# Editing a minibinder against a bacterial lysozyme

The target is a lysozyme from Pseudomonadota, possibly one domain of a larger protein.

Target sequence: MSPLRTTLAVLTLSAAGLAGIVGWEGYSGTAYRDVAGVPTIGYGTTEGVKMGDTITKPEAMARAKTDVQAFEGALRRCVKVPLHQHEYDALVSISYNIGPGAFCRSTLVRKLNAGDYVGACAEILRWNRAGGRVVQGLVNRRKAEYRLCIGSAP

Starting minibinder, 93 residues: DDFDFDSLDDDDKRIVKIQLRRARRRLAFLRYNPGSSDSSDRLSELFTIVRSLYDKFGIDLFDYDGDYDDFDGDFDDRTIDFFARRLRRVRVR

Structure prediction before any mutation:
Amino acid sequence: MSPLRTTLAVLTLSAAGLAGIVGWEGYSGTAYRDVAGVPTIGYGTTEGVKMGDTITKPEAMARAKTDVQAFEGALRRCVKVPLHQHEYDALVSISYNIGPGAFCRSTLVRKLNAGDYVGACAEILRWNRAGGRVVQGLVNRRKAEYRLCIGSAP
Amino acid sequence: DDFDFDSLDDDDKRIVKIQLRRARRRLAFLRYNPGSSDSSDRLSELFTIVRSLYDKFGIDLFDYDGDYDDFDGDFDDRTIDFFARRLRRVRVR
């Protein structure tokens, strides 16, 4: 159990946290064309990509790290309390998935800013619907993010 | 035409570009892997992304005002083409 939480000014997404986020996005080691015909590789990179190109996971991770920094910035604007590293990683992950607008207006963030860390982590589990129904893939993703939030992730 | 990408700060510009790319990836999966056991998950992720674009930026890709609980259409090739066209019209340079 960590004795202290840290201000968001000094927290950054851990390597494990980034790996978790991009794992939900899917990876392609070889270039493919998206629905608009654009050559795409890695976790969705299109800049400078030609058909026939390859990318390694470490290279794709470096590109993804830059992308996720924007979501870290958005999270810092609405979360006003210190966090453990594992809480931060979990919150960046759900914000990346559901979008920073919905995240920042959520009951999760209200509970968090009121100092209710346990209640805030539990709110992660509620984000399991699309098209008016519970979706098992979202349930699974939320459970993984919840376990990370409470510090129980493997 | 109401969405003004150039007025966004750098983080929001990056977020819009990322969410559009994530949406296109799900759409490509759905087109090229019909009937896959993963299709339900990819469709739910697509709606999550589309809702995120509406909630923060007012980008309404389906004319549902971000509310896809009422979507009852088949997600066939015509629906995919409609989505692809709507995604292309979001001007992000």

The target site includes helical stretches around Glu25, Asp67 to Arg77, Tyr96 to Gly101 and Gly137 to Arg141, with neighbouring strands and loops. All complexes here are modelled, and every binding outcome is a prediction drawn from them, not a measurement. Swaps are made in the binder, and each design is compared with the reference, the best design so far.

## 1. R25P/D55F/D69H

These swaps fall in helix 1, helix 2 and a loop. The starting binder has no reliable placement on the target, so the old residues have no assignable partners. Predicted affinity is lower, and the placement stays unresolved. Proline may disrupt helix 1, but its effect cannot be separated from the others.

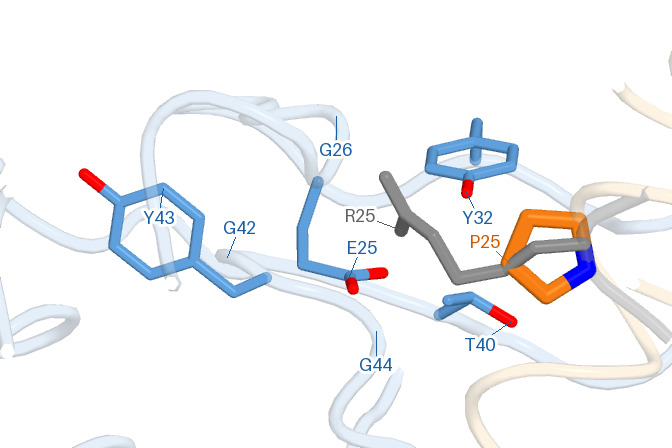
R25P near target Glu25, Tyr43 and Gly44, with the old side chain gray, the new one orange and target residues blue. These views use one predicted model apiece and draw its polar contacts as dashes; the text follows the consensus of the predictions, so the two can differ.

## 2. A28L

Binder Ala28 in helix 1, with no known partner, becomes a larger leucine. Predicted affinity is about the same. The binder still has no settled position, and the starting design remains the reference.

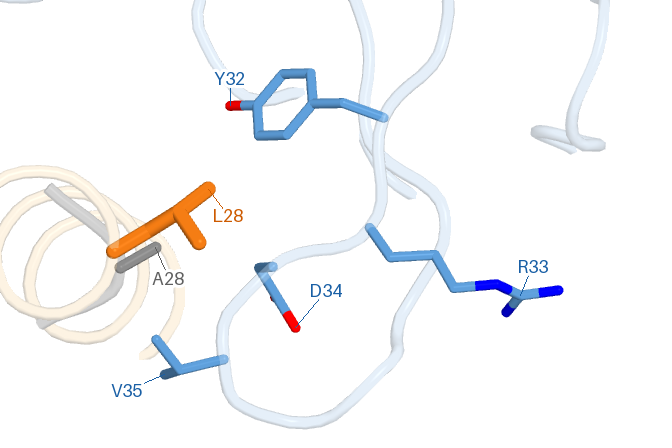
A28L beside target Tyr32, Asp34 and Val35.

## 3. I18V/L27A/E45L

Binder Ile18 and Leu27 in helix 1 shrink, while Glu45 in helix 2 loses its charge. None has established contacts. The design is a poorer predicted binder and is dropped. There is no dependable interface to explain why.

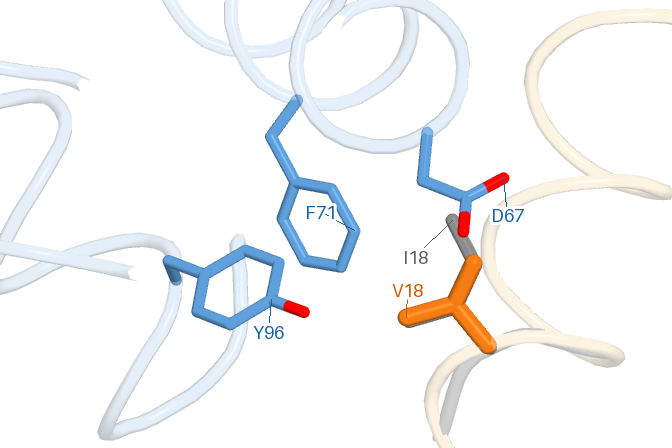
I18V with target Asp67, Phe71 and Tyr96.

## 4. I18V

Binder Ile18, its partners still undefined, loses one carbon. Predicted affinity is higher, and this design becomes the reference.

The binder now has a defined position, with Val18 against target Asp67, Phe71 and Tyr96. Valine probably fits this partly aromatic surface better than the longer isoleucine. The loss in design 3 therefore points to L27A, E45L or both.

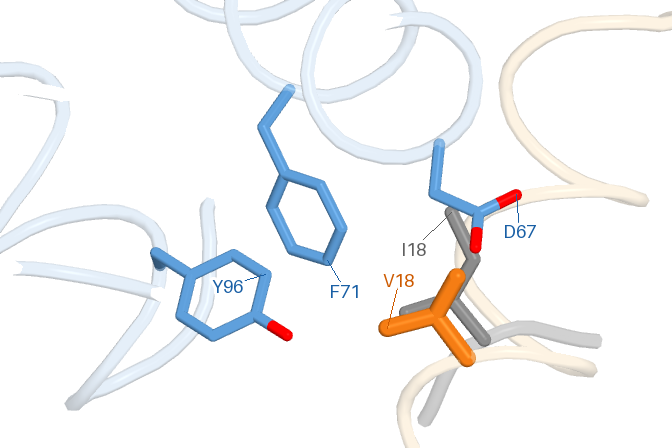
I18V alongside target Asp67, Phe71 and Tyr96.

## 5. D9S/Q19K/Y68P

Binder loop residues Asp9 and Tyr68 graze target Arg77 and Gly131, respectively, while Gln19 in helix 1 rests on target Phe71. The predicted effect of replacing them is strongly negative. The binder loses its defined position. A lysine charge beside the aromatic ring or a loop constrained by proline could contribute, but neither is tested alone.

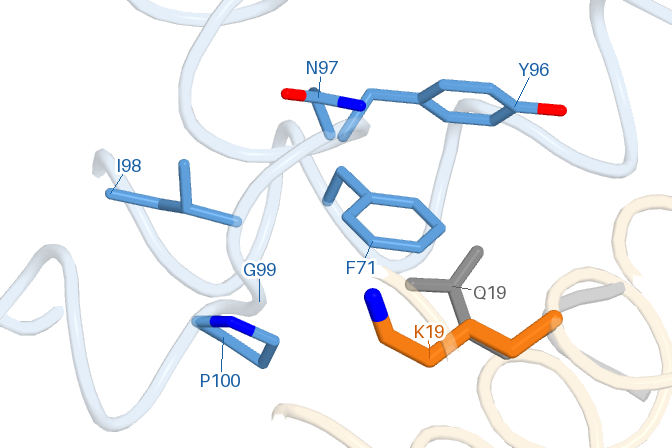
Q19K near target Phe71, Tyr96 and Pro100.

## 6. D9Y/V18G/T48V

Binder Asp9 brushes target Arg77, Val18 sits against target Asp67, Phe71 and Tyr96, and Thr48 in helix 2 meets target Ile98. The design is a far poorer predicted binder, with no trustworthy placement. Glycine removes the side chain at position 18 and tends to weaken helices, making it a plausible, unproven cause.

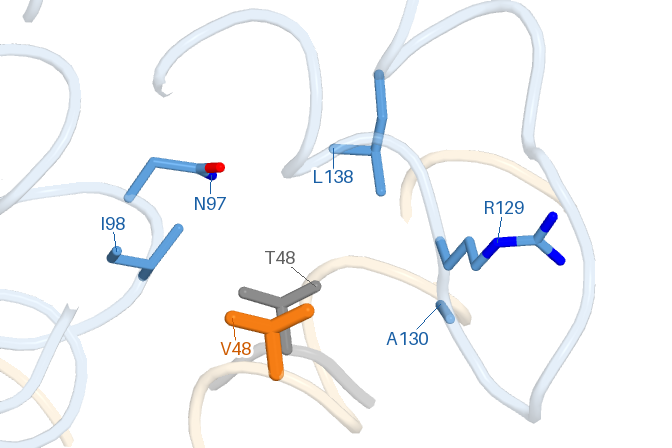
T48V near target Ile98, Ala130 and Leu138.

## 7. E45N

Binder Glu45, which has no persistent target partner, becomes a shorter, neutral asparagine. The swap is predicted to be harmful, and the binder's position becomes uncertain. The reference's contacts do not explain this. E45L also appeared in a losing design, so the negative charge or glutamate's shape may matter.

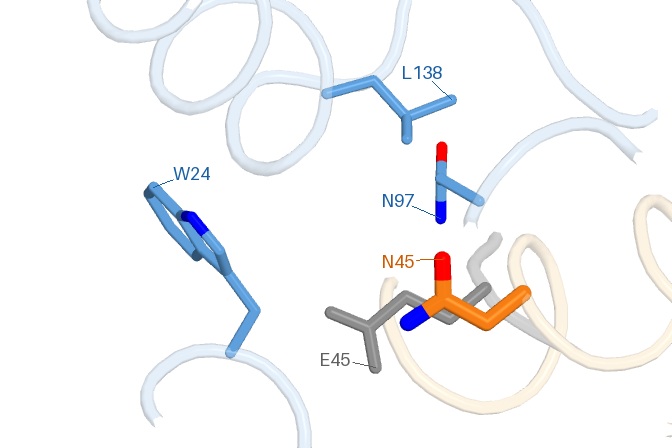
E45N with target Trp24, Asn97 and Leu138.

## 8. R24E

Binder Arg24 in helix 1 forms a salt bridge with target Asp34 and lies along Val35 and Ala36. With its charge reversed, predicted affinity is lower.

Glu24 still touches target Asp34, probably turning attraction into repulsion. Binder Arg88 also loses its contact with target Ala36. Design 4 remains the reference.

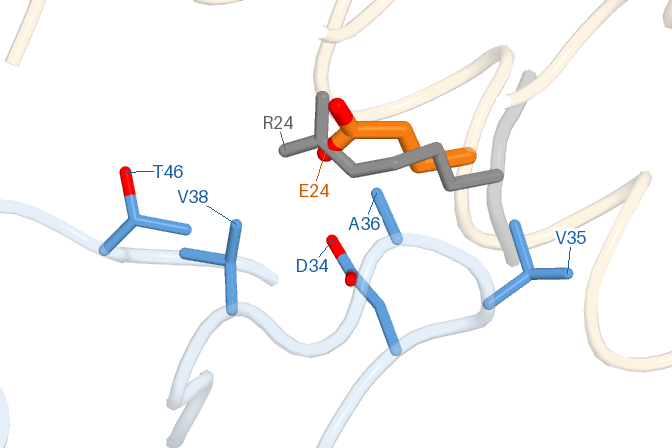
R24E beside target Asp34, Val35 and Ala36.

## 9. S40E/T48I/D69E

In binder helix 2, Ser40 has no steady partner and Thr48 touches target Ile98. Binder loop residue Asp69 meets target Gly132. The design is a better predicted binder, and all three swaps enter the reference.

Ile48 reaches target Ile98, Ala130 and Leu138, a nonpolar patch that plausibly suits isoleucine better than threonine. Glu40 lightly touches target Arg133, Glu69 skims target Gly131 and Gly132, and binder Ala28 gains contact with target Val35. No single swap can be credited.

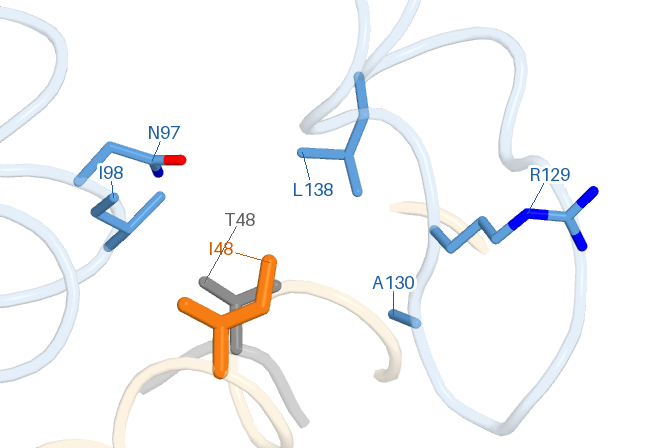
T48I among target Ile98, Ala130 and Leu138.

## 10. F47L

Binder Phe47 in helix 2 lies against target Gly131. Leucine is predicted to be harmless, but brings no gain and is not kept. It only grazes target Ala130 and Gly131, while binder Ala28 and Ile48 lose target Val35 and Ala130, respectively. These contacts seem to contribute little here.

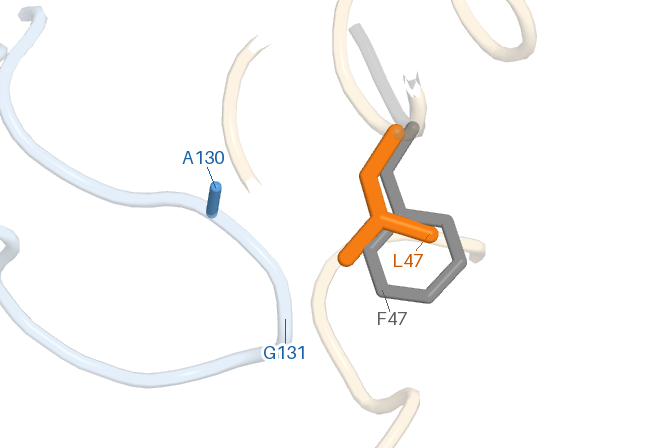
F47L next to target Ala130 and Gly131.

## 11. D9E

Binder Asp9, in marginal contact with target Arg77, becomes a longer acid. Predicted affinity is essentially unchanged, so the reference stands. Glu9 finds no lasting partner, suggesting that extra reach offers this loop little.

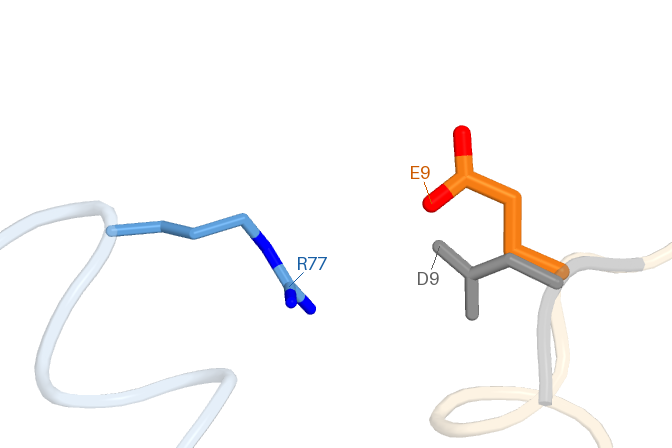
D9E near target Arg77.

## 12. D11E/R21N/Y68F

In helix 1, binder Asp11 pairs with target Arg77 and touches Ala70. Binder Arg21 pairs with target Asp67 and hydrogen-bonds to the Gly44 backbone, while binder Tyr68 brushes target Gly131. The predicted effect is neutral, and the swaps are set aside.

Glu11 keeps its predecessor's partners and adds target Gly73. Asn21 retains the backbone bond and gains a hydrogen bond to target Thr46, perhaps offsetting the lost salt bridge. Phe68 remains peripheral.

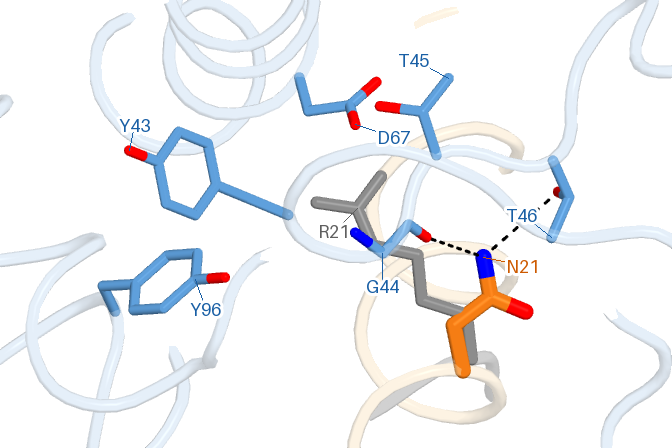
R21N with target Gly44, Thr46 and Asp67.

## 13. R88L

Binder Arg88 in helix 3 rests on target Ala36. The swap leaves predicted affinity about level and is not carried forward. Leucine makes the same contact, which suggests that the charge is dispensable.

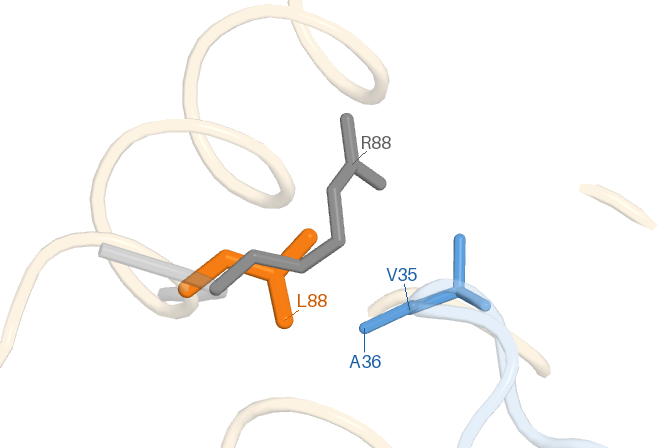
R88L beside target Val35 and Ala36.

## 14. A28L/D41T/K56Q

Binder Ala28 touches target Val35. In helix 2, Asp41 skims target Val135 and Gly137, while Lys56 lies on target Pro100, near the likewise positive Arg77. The predicted effect is positive, and this design becomes the reference.

Leu28 spreads over target Tyr32, Asp34 and Val35, Thr41 settles against target Gly137, and Gln56 hydrogen-bonds to the backbone of target Gly101. Binder Ile48 loses target Ala130. Broader packing and relief of charge repulsion may both help. A28L alone was neutral in design 2, on a different background, so its share is unknown.

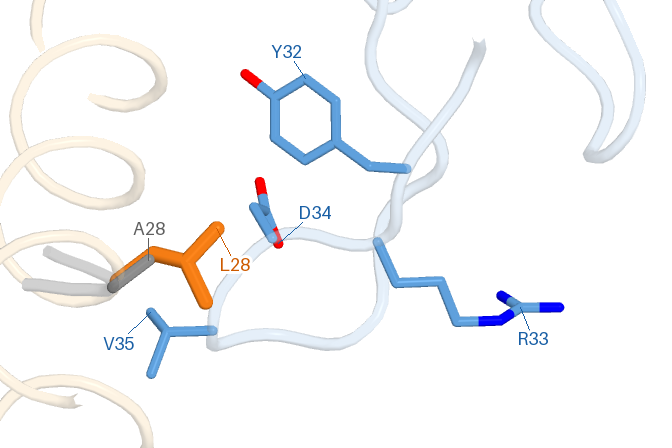
A28L with target Tyr32, Asp34 and Val35.

## 15. R14Q/I59L/G73L

Binder Arg14 in helix 1 forms salt bridges with target Glu47 and Asp67 and touches Ala70. Binder loop residues Ile59 and Gly73 have no regular partners. The combination is predicted to be harmless, and the reference stays.

Gln14 hydrogen-bonds to target Asp67 and still meets Ala70, which may compensate for the lost charge. Neither leucine engages the target.

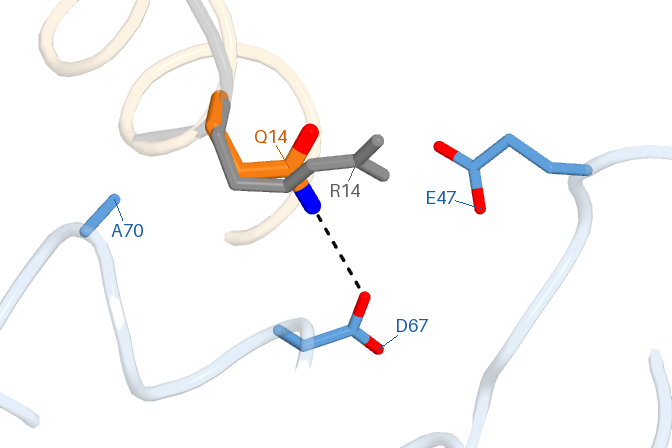
R14Q near target Glu47, Asp67 and Ala70.

## 16. R22L/R25F/A84Y

Binder Arg22 and Arg25 in helix 1 both pair with target Glu25. Arg22 also bonds to the backbone of target Tyr96, though it lies near target Arg141, and Arg25 bonds to the backbones of target Glu25 and Tyr43. Binder Ala84 in helix 3 touches target Val35. Predicted affinity is lower.

Leu22 contacts target Tyr96 and Phe25 contacts target Tyr43 and Gly44, but the polar bonds are gone, and Tyr84 has no stable partner. Binder Arg14, Gln19 and Arg21 also lose interactions, although Arg21 gains target Tyr43. Nonpolar packing probably cannot replace the arginine network, though these swaps are not separated.

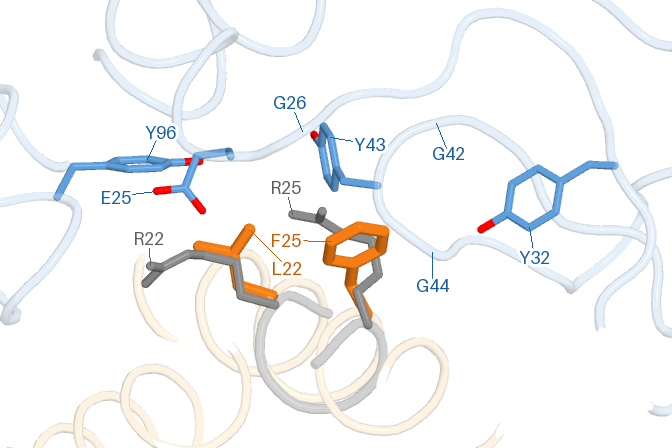
R25F and R22L near target Glu25, Tyr43, Gly44 and Tyr96.

## 17. D12S/R42F/E45R

Binder Asp12 in helix 1 pairs with target Arg77. In helix 2, Arg42 grazes target Trp24, and Glu45 now forms a salt bridge with target Arg141. Predicted affinity is far lower, and the binder can no longer be placed reliably.

Both acids are removed, and Arg45 may repel target Arg141. This agrees with the earlier losses at position 45, although the other swaps may contribute.

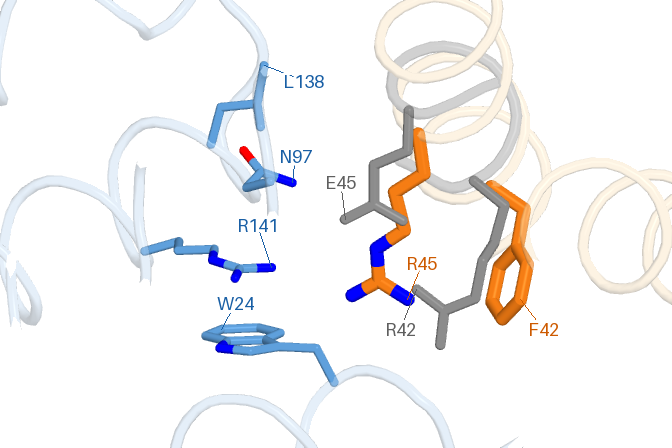
E45R and R42F with target Trp24, Leu138 and Arg141.

## The resulting binder

Design 14 is the best overall, carrying I18V/A28L/S40E/D41T/T48I/K56Q/D69E. It is a far better predicted binder than the start, with a confidently modelled interface.

Final sequence: DDFDFDSLDDDDKRIVKVQLRRARRRLLFLRYNPGSSDSETRLSELFIIVRSLYDQFGIDLFDYDGDYEDFDGDFDDRTIDFFARRLRRVRVR

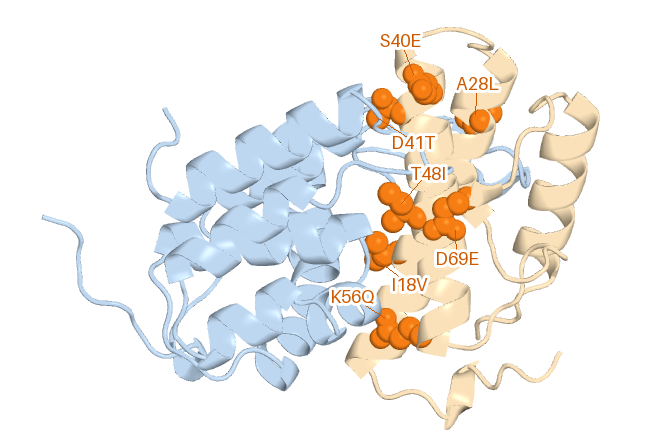
The whole final complex, with the target pale blue, the binder pale orange and side chains that differ from the start as orange spheres.

## What this target wants from a binder

The predictions favor an interface built mainly on helix 1, with a compact nonpolar residue at position 18 against target Phe71 and Tyr96. Valine there is the only swap predicted to help on its own. They also favor arginine at 24, facing target Asp34, and, on grouped evidence, at 22 and 25, facing target Glu25.

Basic parts of the site appear to suit acids, with binder Glu45 opposite target Arg141 and, less certainly, binder Asp12 opposite target Arg77. Improved combinations place binder Ile48 and Leu28 on largely nonpolar surfaces, Glu40 by target Arg133, and neutral polar residues at 41 and 56. Binder positions 14, 21, 47 and 88 tolerate the alternatives tried.

The predictions argue against an acid at binder position 24 and against replacing Glu45. More tentatively, they discourage glycine or proline within helix 1, and trading its arginine network for hydrophobic bulk.